User: The surface in question is a mostly helical patch of aromatic and acidic side chains, bordered by loops, on a Fur family transcriptional regulator from Dyadobacter sp. 50-39. A nanobody covers it.

Target: MIQMIPTEISRTPVNAAQSVLVGKLRAYCHANNLRRHPKREMIVETLQSLAQGATADHLWELIYQRGPKISFAGLYYSLNWLIAAGFVEKQGQGKQMTVYRARL

Starting nanobody: QVQLQESGGGLVQAGGSLRLSCAASGTPISRYTMGWYRQAPGKQREWVAGIFRSGRPIYADFVKGRFTISRDNAKNTVFLQMNSLKPEDTAVYYCNRIGGLYDGNAWPWGKGTQVTVSS

The predicted pose of the binder on its target:
């Protein structure tokens, strides 16, 4: 999966080390003297591969399947951080079906 | 408007088994990650097990293979099969969705079901 044909550069779903948005996140952290946060990288990479986004419940399962154990609280705090940093946006009306998307 | 009703608890000797049920009404649980929690007297409520929308389970470390969570979305019900019970499992058991505190869609807790494990 990591070797994509380069005909659609802006939306290449690859592992965390090869994601364009993960690269931007790493550059952001370096520029602001922040340590890498691998779980946030995985969240961004996972969301980048989801054209319709995901609810927190759905995203939690997807992240959990990929390896690192993350609590729901940890996921929620990471999503809020990523929104504030400009990498994730949320959309939805009210509180019932908030959907999170990568901000490209 | 969501209501949760736990059942299946009781008194059992150490090493015994119980099967808990959690019937939900007011919303399809198929949309949510569901969990079991427990609260012993004088202690905070603690997470025991969860089950994703897909049916994939997750467990607290102390479970150590003794409990099995499952769900039946057609019956809007979650189950907890508890085997090899120990006195320290004595608590009131509750179900709820996981994560409601964080997304503003918290559900009222049910009354719970008492599990008492004698030595």
């Amino acid at each position: 999966m990591i070797q994509m044909i380069p005909t659609e550069i802006s939306r290449t779903p690859v592992n965390a080390a090869q994601s364009v948005l993960v690269g931007k996140l790493r550059a952001y952290c370096h520029a602001n003297n922040l340590r890498r946060h691998p779980k946030r990288e995985m969240i961004v990479e996972t969301l980048q591969s989801l054209a319709q986004g995901a609810t927190a419940d759905h995203l939690w399962e997807l992240i959990y399947q990929r390896g690192p154990k993350i609590s729901f609280a940890g996921l929620y705090y990471s999503l809020n951080w990523l929104i504030a940093a400009g990498f994730v946006e949320k959309q939805g009306q009210g509180k019932q079906m908030t959907v999170y998307r990568a901000r490209l | 408007q969501v209501q949760l009703q736990e059942s299946g608890g009781g008194l059992v000797q150490a090493g015994g088994s119980l099967r808990l049920s959690c019937a939900a009404s007011g919303t399809p649980i198929s949309r949510y990650t569901m969990g079991w929690y427990r609260q012993a007297p004088g202690k905070q409520r603690e997470w025991v097990a969860g089950i994703f929308r897909s049916g994939r389970p997750i467990y607290a470390d102390f479970v150590k293979g003794r409990f099995t969570i499952s769900r039946d979305n057609a019956k809007n019900t979650v189950f907890l099969q508890m085997n090899s019970l120990k006195p320290e499992d004595t608590a009131v058991y509750y179900c709820n969705r996981i994560g409601g505190l964080y997304d503003g869609n918290a559900w009222p807790w049910g009354k719970g079901t008492q599990v008492t494990v004698s030595s």

Model: Every structure and outcome here is a computed prediction about the interface, not a measurement. Numbering runs sequentially along each chain, without an antibody scheme. Each candidate is built on the incumbent, the best design so far, and compared with it.

User: The binder's Thr33, in CDR1, hydrogen-bonds to target Asp57 and rests on Trp60. Is T33V better, worse or the same?

Model: Better, by prediction, so it becomes the incumbent. Val33 keeps a backbone hydrogen bond to Asp57 and packs against both residues, while binder Arg53 reaches Asp57 and His58. Swapping a hydroxyl for a methyl preserves the shape, which may matter more here than polarity.

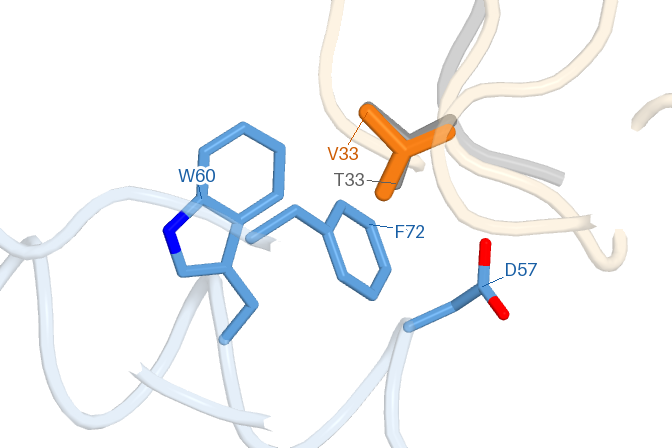
T33V beside target Asp57, Trp60 and Phe72, with the old side chain gray, the new one orange and the target blue. Only one of the repeated predictions is pictured each time, with dashes for its possible hydrogen bonds; the text counts only contacts that most of the models share.

User: Gly99, in the binder's CDR3, grazes target Phe72 and Tyr76. What effect is expected from G99N?

Model: It is expected to diminish binding. Asn99 does contact Phe72, but the loop may need glycine's small size or backbone freedom.

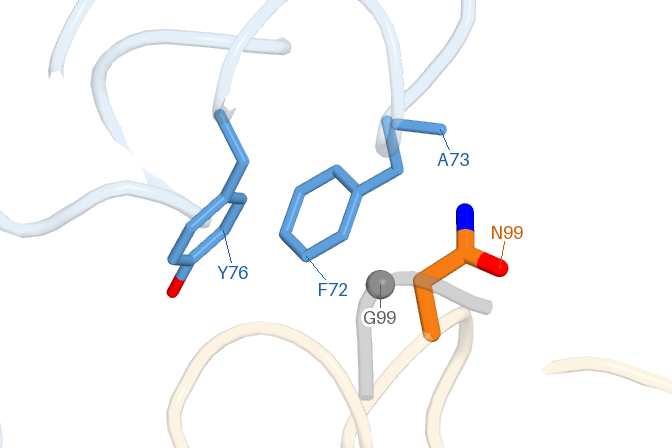
G99N with target Phe72, Ala73 and Tyr76.

User: Binder Tyr32 lies against target Met97, and binder Tyr102 against Ala73 and Tyr76. Is Y32H+Y102E bad news?

Model: Yes, predicted binding weakens. His32 finds no stable contact, and Val33 loses its backbone bond. Glu102 sits on target Phe72, Ala73 and Tyr76, plausibly a poor place for a charge, though either substitution could be responsible.

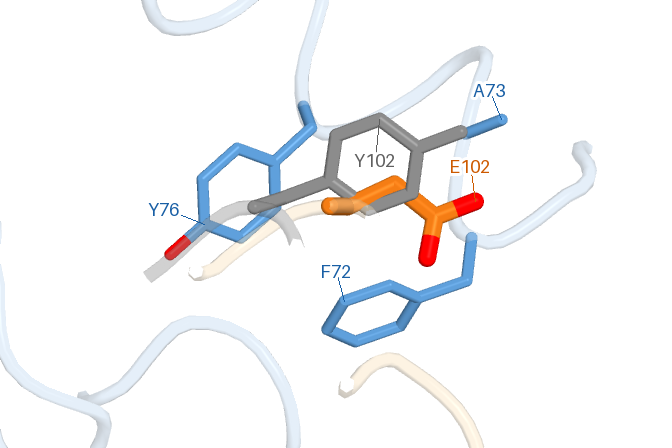
Y102E with target Phe72, Ala73 and Tyr76.

User: The binder's Phe52, in CDR2, nestles against target Trp60, Glu61 and Tyr64. With F52M, gain, loss or no real change?

Model: A large predicted loss, with no reliable binding arrangement. Methionine is hydrophobic too, but its flexible chain probably cannot replace a flat ring among these aromatics.

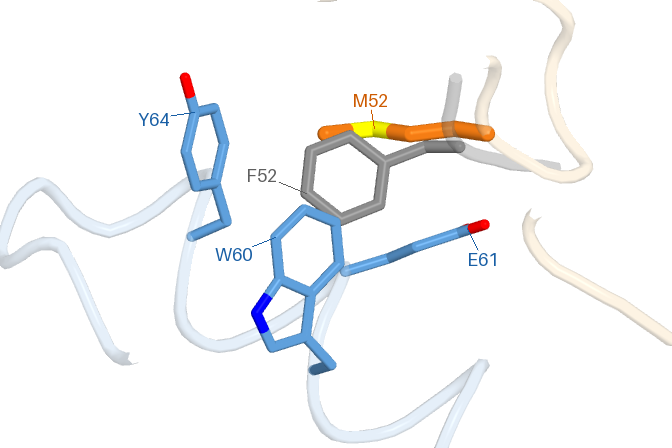
F52M with target Trp60, Glu61 and Tyr64.

User: Binder Ser54 hydrogen-bonds to target Glu61, and binder Gly99 skims Phe72 and Tyr76. Does S54Y+G99V hurt?

Model: Yes, predicted binding suffers badly, and the complex cannot be placed with confidence. Both substitutions add bulk where a small residue sits, so crowding at either is plausible.

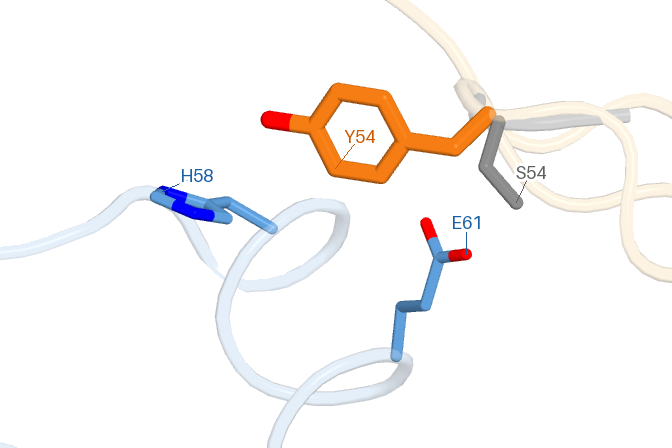
S54Y, laid onto the earlier design's pose, with target His58 and Glu61.

User: The binder's Arg31, in CDR1, touches target Met97. How does R31I compare?

Model: It probably matches the incumbent, which stays. Ile31 touches Met97 too, suggesting that this contact needs no charge.

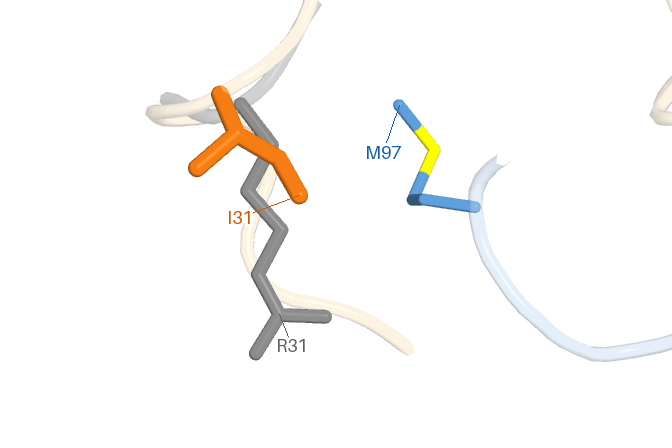
R31I with target Met97.

User: Binder Val33 sits against target Asp57 and Trp60. Is V33K better, worse or the same?

Model: Far worse in the prediction, which yields no trustworthy pose. Lysine could in principle pair with Asp57, but it is probably too long for this spot.

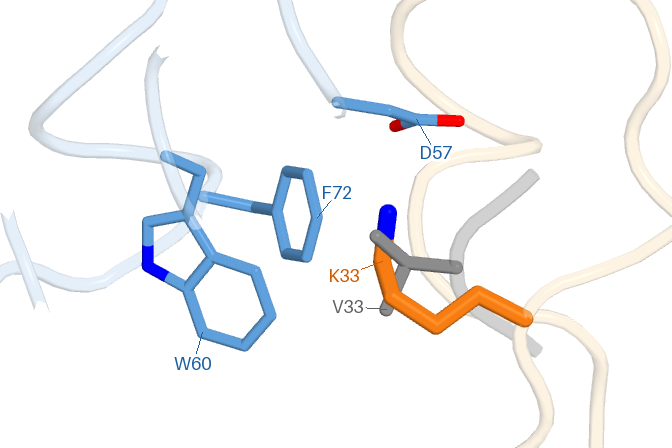
V33K with target Asp57, Trp60 and Phe72.

User: Binder Ile58, in CDR2, leans on target Trp60 and Tyr64, while binder Gly100 has no lasting contact. What should I expect from I58T+G100S?

Model: Enhanced binding is expected, and both substitutions carry forward. Thr58 keeps the same aromatic partners, and Ser100 stays clear of the target. The nanobody shifts: its Arg53 gains a salt bridge and backbone hydrogen bond to Glu61, and its Arg56 meets Tyr64, though Val33's backbone bond goes. The new seating may explain the gain, but neither substitution can be credited alone.

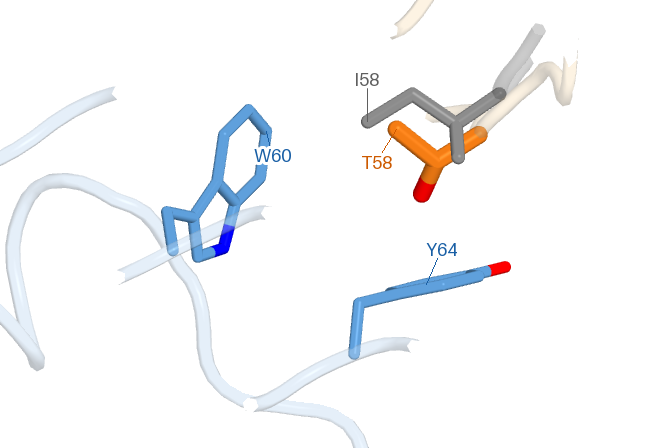
I58T with target Trp60 and Tyr64.

User: Asp103, in the binder's CDR3, contacts target Met97. Is D103L bad news?

Model: Yes, predicted binding falls steeply. Leu103 contacts Phe72 instead, and binder Arg53 loses its hold on His58 and Glu61. Bonds appear elsewhere, including a salt bridge from binder Arg97 to Asp57, without compensating. A small polar side chain may be needed to position this loop.

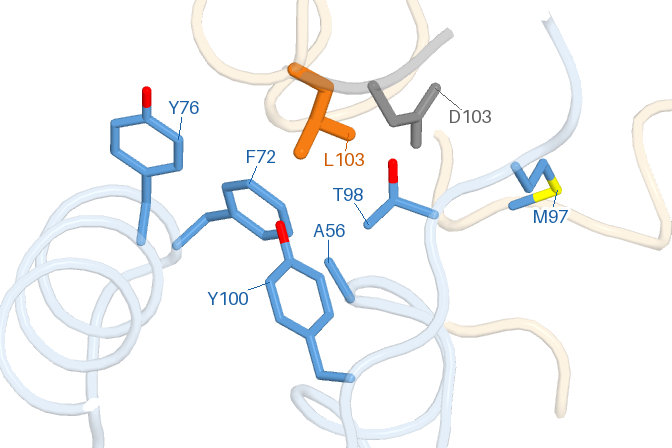
D103L with target Phe72, Met97, Thr98 and their neighbors.

User: Binder Tyr102 rests on target Phe72 and Tyr76, and binder Gly104 brushes the loop around Lys95. With Y102F+G104K, gain, loss or no real change?

Model: A heavy predicted loss, leaving no dependable pose. Removing the hydroxyl could matter, as could putting a long positive side chain near target Lys95. This candidate cannot separate the two.

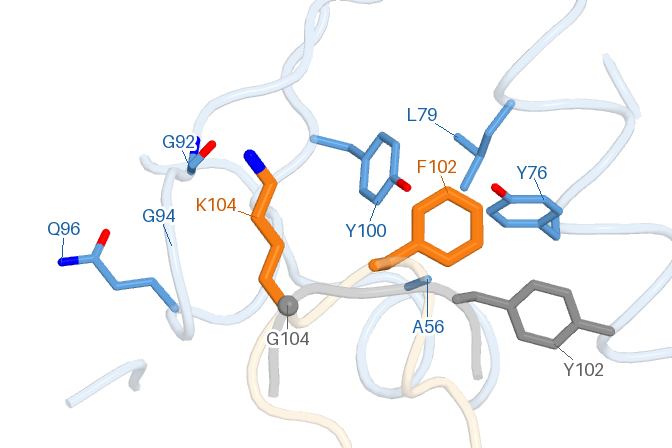
Y102F+G104K, laid onto the earlier design's pose, with target Tyr76, Gly94, Gln96 and their neighbors.

User: Binder Phe52 still lies against target Trp60, Glu61 and Tyr64. Does F52L hurt?

Model: Yes, severely, according to the prediction, which settles on no convincing complex. Leucine fares like methionine, suggesting that the ring matters beyond its hydrophobicity.

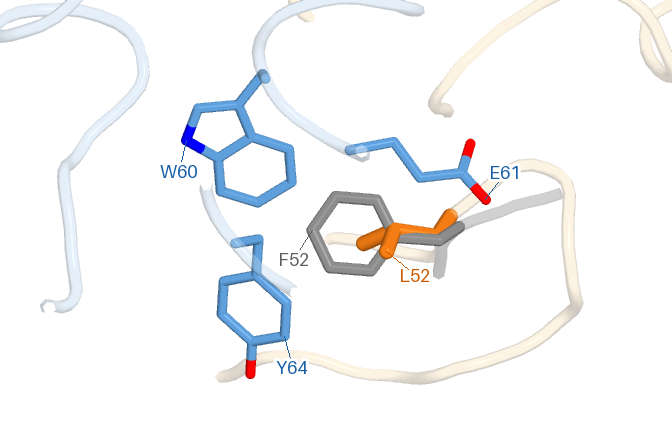
F52L with target Trp60, Glu61 and Tyr64.

User: Binder Val33 packs against target Asp57 and Trp60. How does the reversion V33T compare with the incumbent?

Model: It probably matches it, so valine stays. Thr33 keeps both contacts and restores the backbone bond to Asp57, while binder Arg53 loses its Glu61 salt bridge. Valine's earlier advantage seems to depend on context, and either small branched residue fits here.

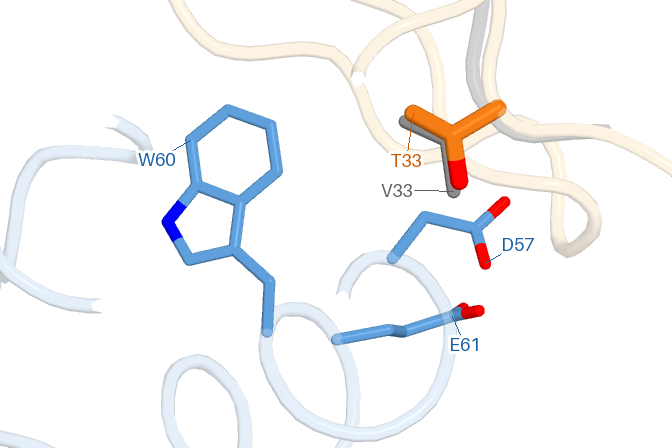
V33T with target Asp57, Trp60 and Glu61.

User: At that same binder position against Asp57 and Trp60, is V33I better, worse or the same?

Model: Worse, as modelled. Ile33 retains both partners, but binder Arg53 leaves His58 and forms a salt bridge with Asp57, and binder Tyr32 leaves Met97. One extra carbon may be enough to disturb the neighboring loops.

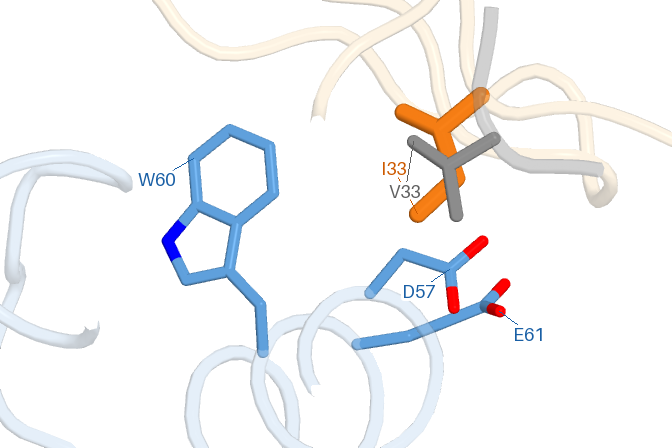
V33I with target Asp57, Trp60 and Glu61.

User: Binder Gly99 now only grazes target Phe72. What is the expected effect of G99I?

Model: Sharply diminished binding is expected. Ile99 presses on target Ala56 and Asp57, and the nanobody shifts, breaking its Arg53 bonds to Glu61 and its Thr58 contact with Trp60. As with asparagine, there seems to be little room for a side chain.

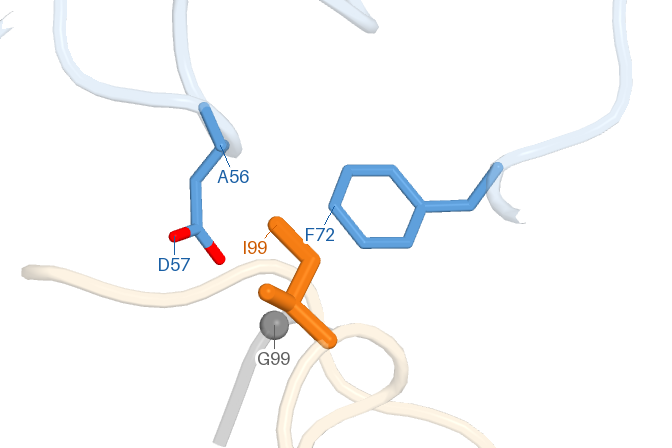
G99I with target Ala56, Asp57 and Phe72.

User: Binder Ile98, in CDR3, touches target Trp60 and Phe72, and binder Phe52 touches Trp60, Glu61 and Tyr64. Is F52M+I98L bad news?

Model: Yes, predicted binding is far poorer, with no credible pose. F52M alone does this on an earlier incumbent, so the result says little about Leu98.

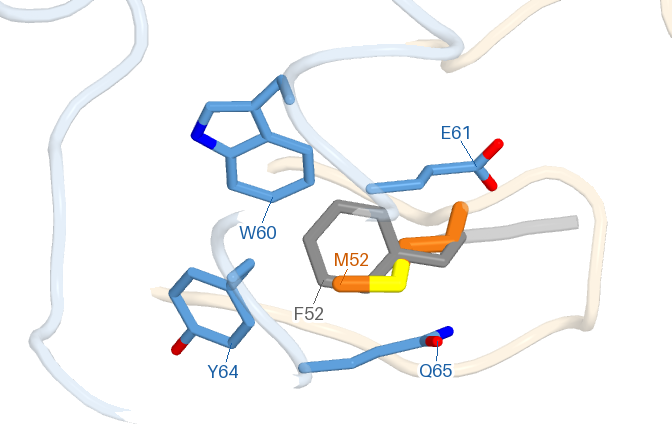
F52M with target Trp60, Glu61, Tyr64 and Gln65.

User: Binder Arg53 hydrogen-bonds to target His58 and forms a salt bridge with Glu61, while binder Asn105 touches Met97. With R53G+N105G, gain, loss or no real change?

Model: A predicted loss. Gly53 scarcely reaches Glu61, Gly105 has no stable contact, and the pose shifts, pulling binder Arg56 off Tyr64 and Thr58 off Trp60. Losing the salt bridge is a plausible cause, but both deleted side chains could contribute.

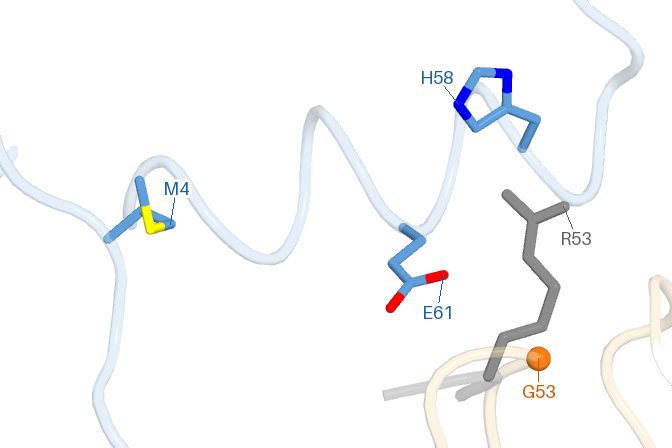
R53G with target Met4, His58 and Glu61.

User: Binder Gly104 lightly touches target Gly94, Lys95, Gln96 and Thr98. Does G104P hurt?

Model: No, it is predicted to help, and it joins the incumbent. Pro104 makes no steady contact itself. Elsewhere, binder Arg31 and Val33 gain backbone hydrogen bonds to His58 and Asp57 respectively, and Val33 reaches Glu61, while Tyr32 leaves Met97. Proline restricts the backbone, so it may hold CDR3 in a favorable shape.

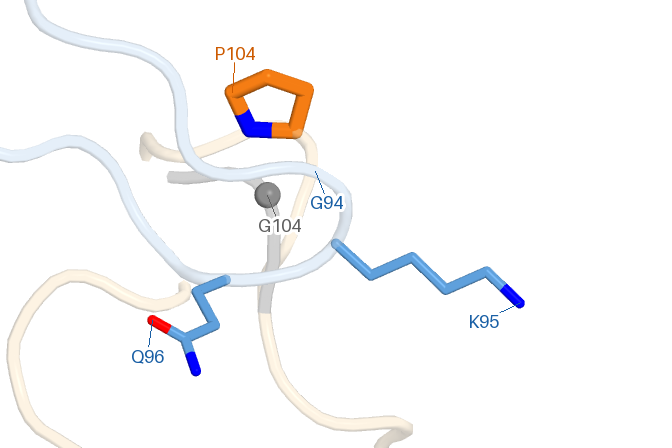
G104P with target Gly94, Lys95 and Gln96.

User: Binder Asp103 now touches target Met97 and hydrogen-bonds to both the side chain and backbone of Thr98. How does D103F compare?

Model: It probably underperforms the incumbent by a wide margin. Phe103 packs on target Ala56, Tyr76, Met97 and Tyr100, but its ring cannot make those hydrogen bonds. As with leucine, hydrophobic contact seems a poor replacement for aspartate.

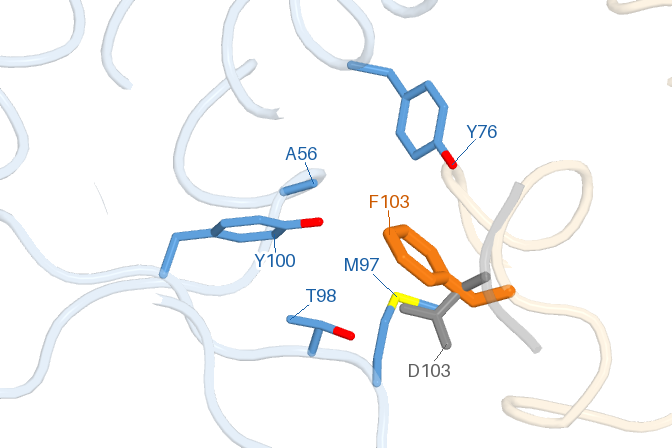
D103F with target Ala56, Tyr76, Met97, Thr98 and Tyr100.

User: Binder Val33 has its backbone bond to target Asp57 and also touches Trp60 and Glu61. Binder Ser100 just brushes Met97. Is V33I+S100T better, worse or the same?

Model: Far worse, by prediction. Ile33 loses the backbone bond and Glu61, and Thr100 has no lasting contact. Binder Arg31 and Arg53 let go of His58, and framework Trp47 leaves Trp60. This fits isoleucine's earlier setback, although Thr100 may add to it.

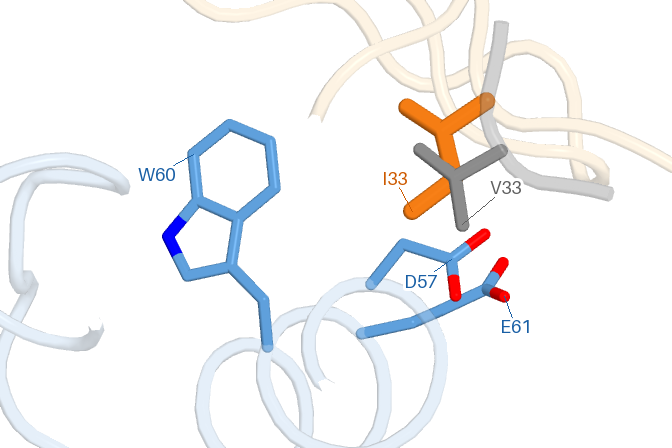
V33I with target Asp57, Trp60 and Glu61.

User: Which design comes out best overall?

Model: The one carrying T33V+I58T+G100S+G104P. Its interface is confidently modelled, and it is predicted to bind far better than the starting nanobody.

Final sequence: QVQLQESGGGLVQAGGSLRLSCAASGTPISRYVMGWYRQAPGKQREWVAGIFRSGRPTYADFVKGRFTISRDNAKNTVFLQMNSLKPEDTAVYYCNRIGSLYDPNAWPWGKGTQVTVSS

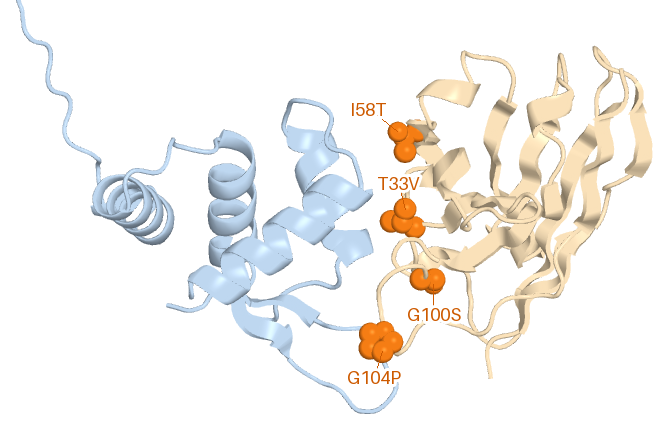
The final complex, with the target pale blue, the binder pale orange and the side chains that differ from the start as orange spheres.

User: What does this target want from a binder?

Model: The predictions favor nonpolar cover for its aromatics. Binder Phe52 lies against Trp60 and Tyr64, supported by Thr58, while binder Ile98 spans Trp60 and Phe72, and Tyr102 covers Phe72, Ala73 and Tyr76. Of these, the evidence is clearest for the ring at 52.

The target's acids pair with arginines, Glu61 with binder Arg53 and Asp57 with binder Arg97, though neither arginine is changed alone. The target's loop takes polar partners: binder Asp103 bonds to Thr98, and Asn105 to the backbone of Gly94 and Gln96.

For fit, the predictions favor valine or threonine at binder position 33, glycine at 99 and proline at 104, while 31 tolerates isoleucine. They argue against larger residues at 33 or 99, methionine or leucine at 52, and hydrophobic replacements for Asp103, even where these create new contacts.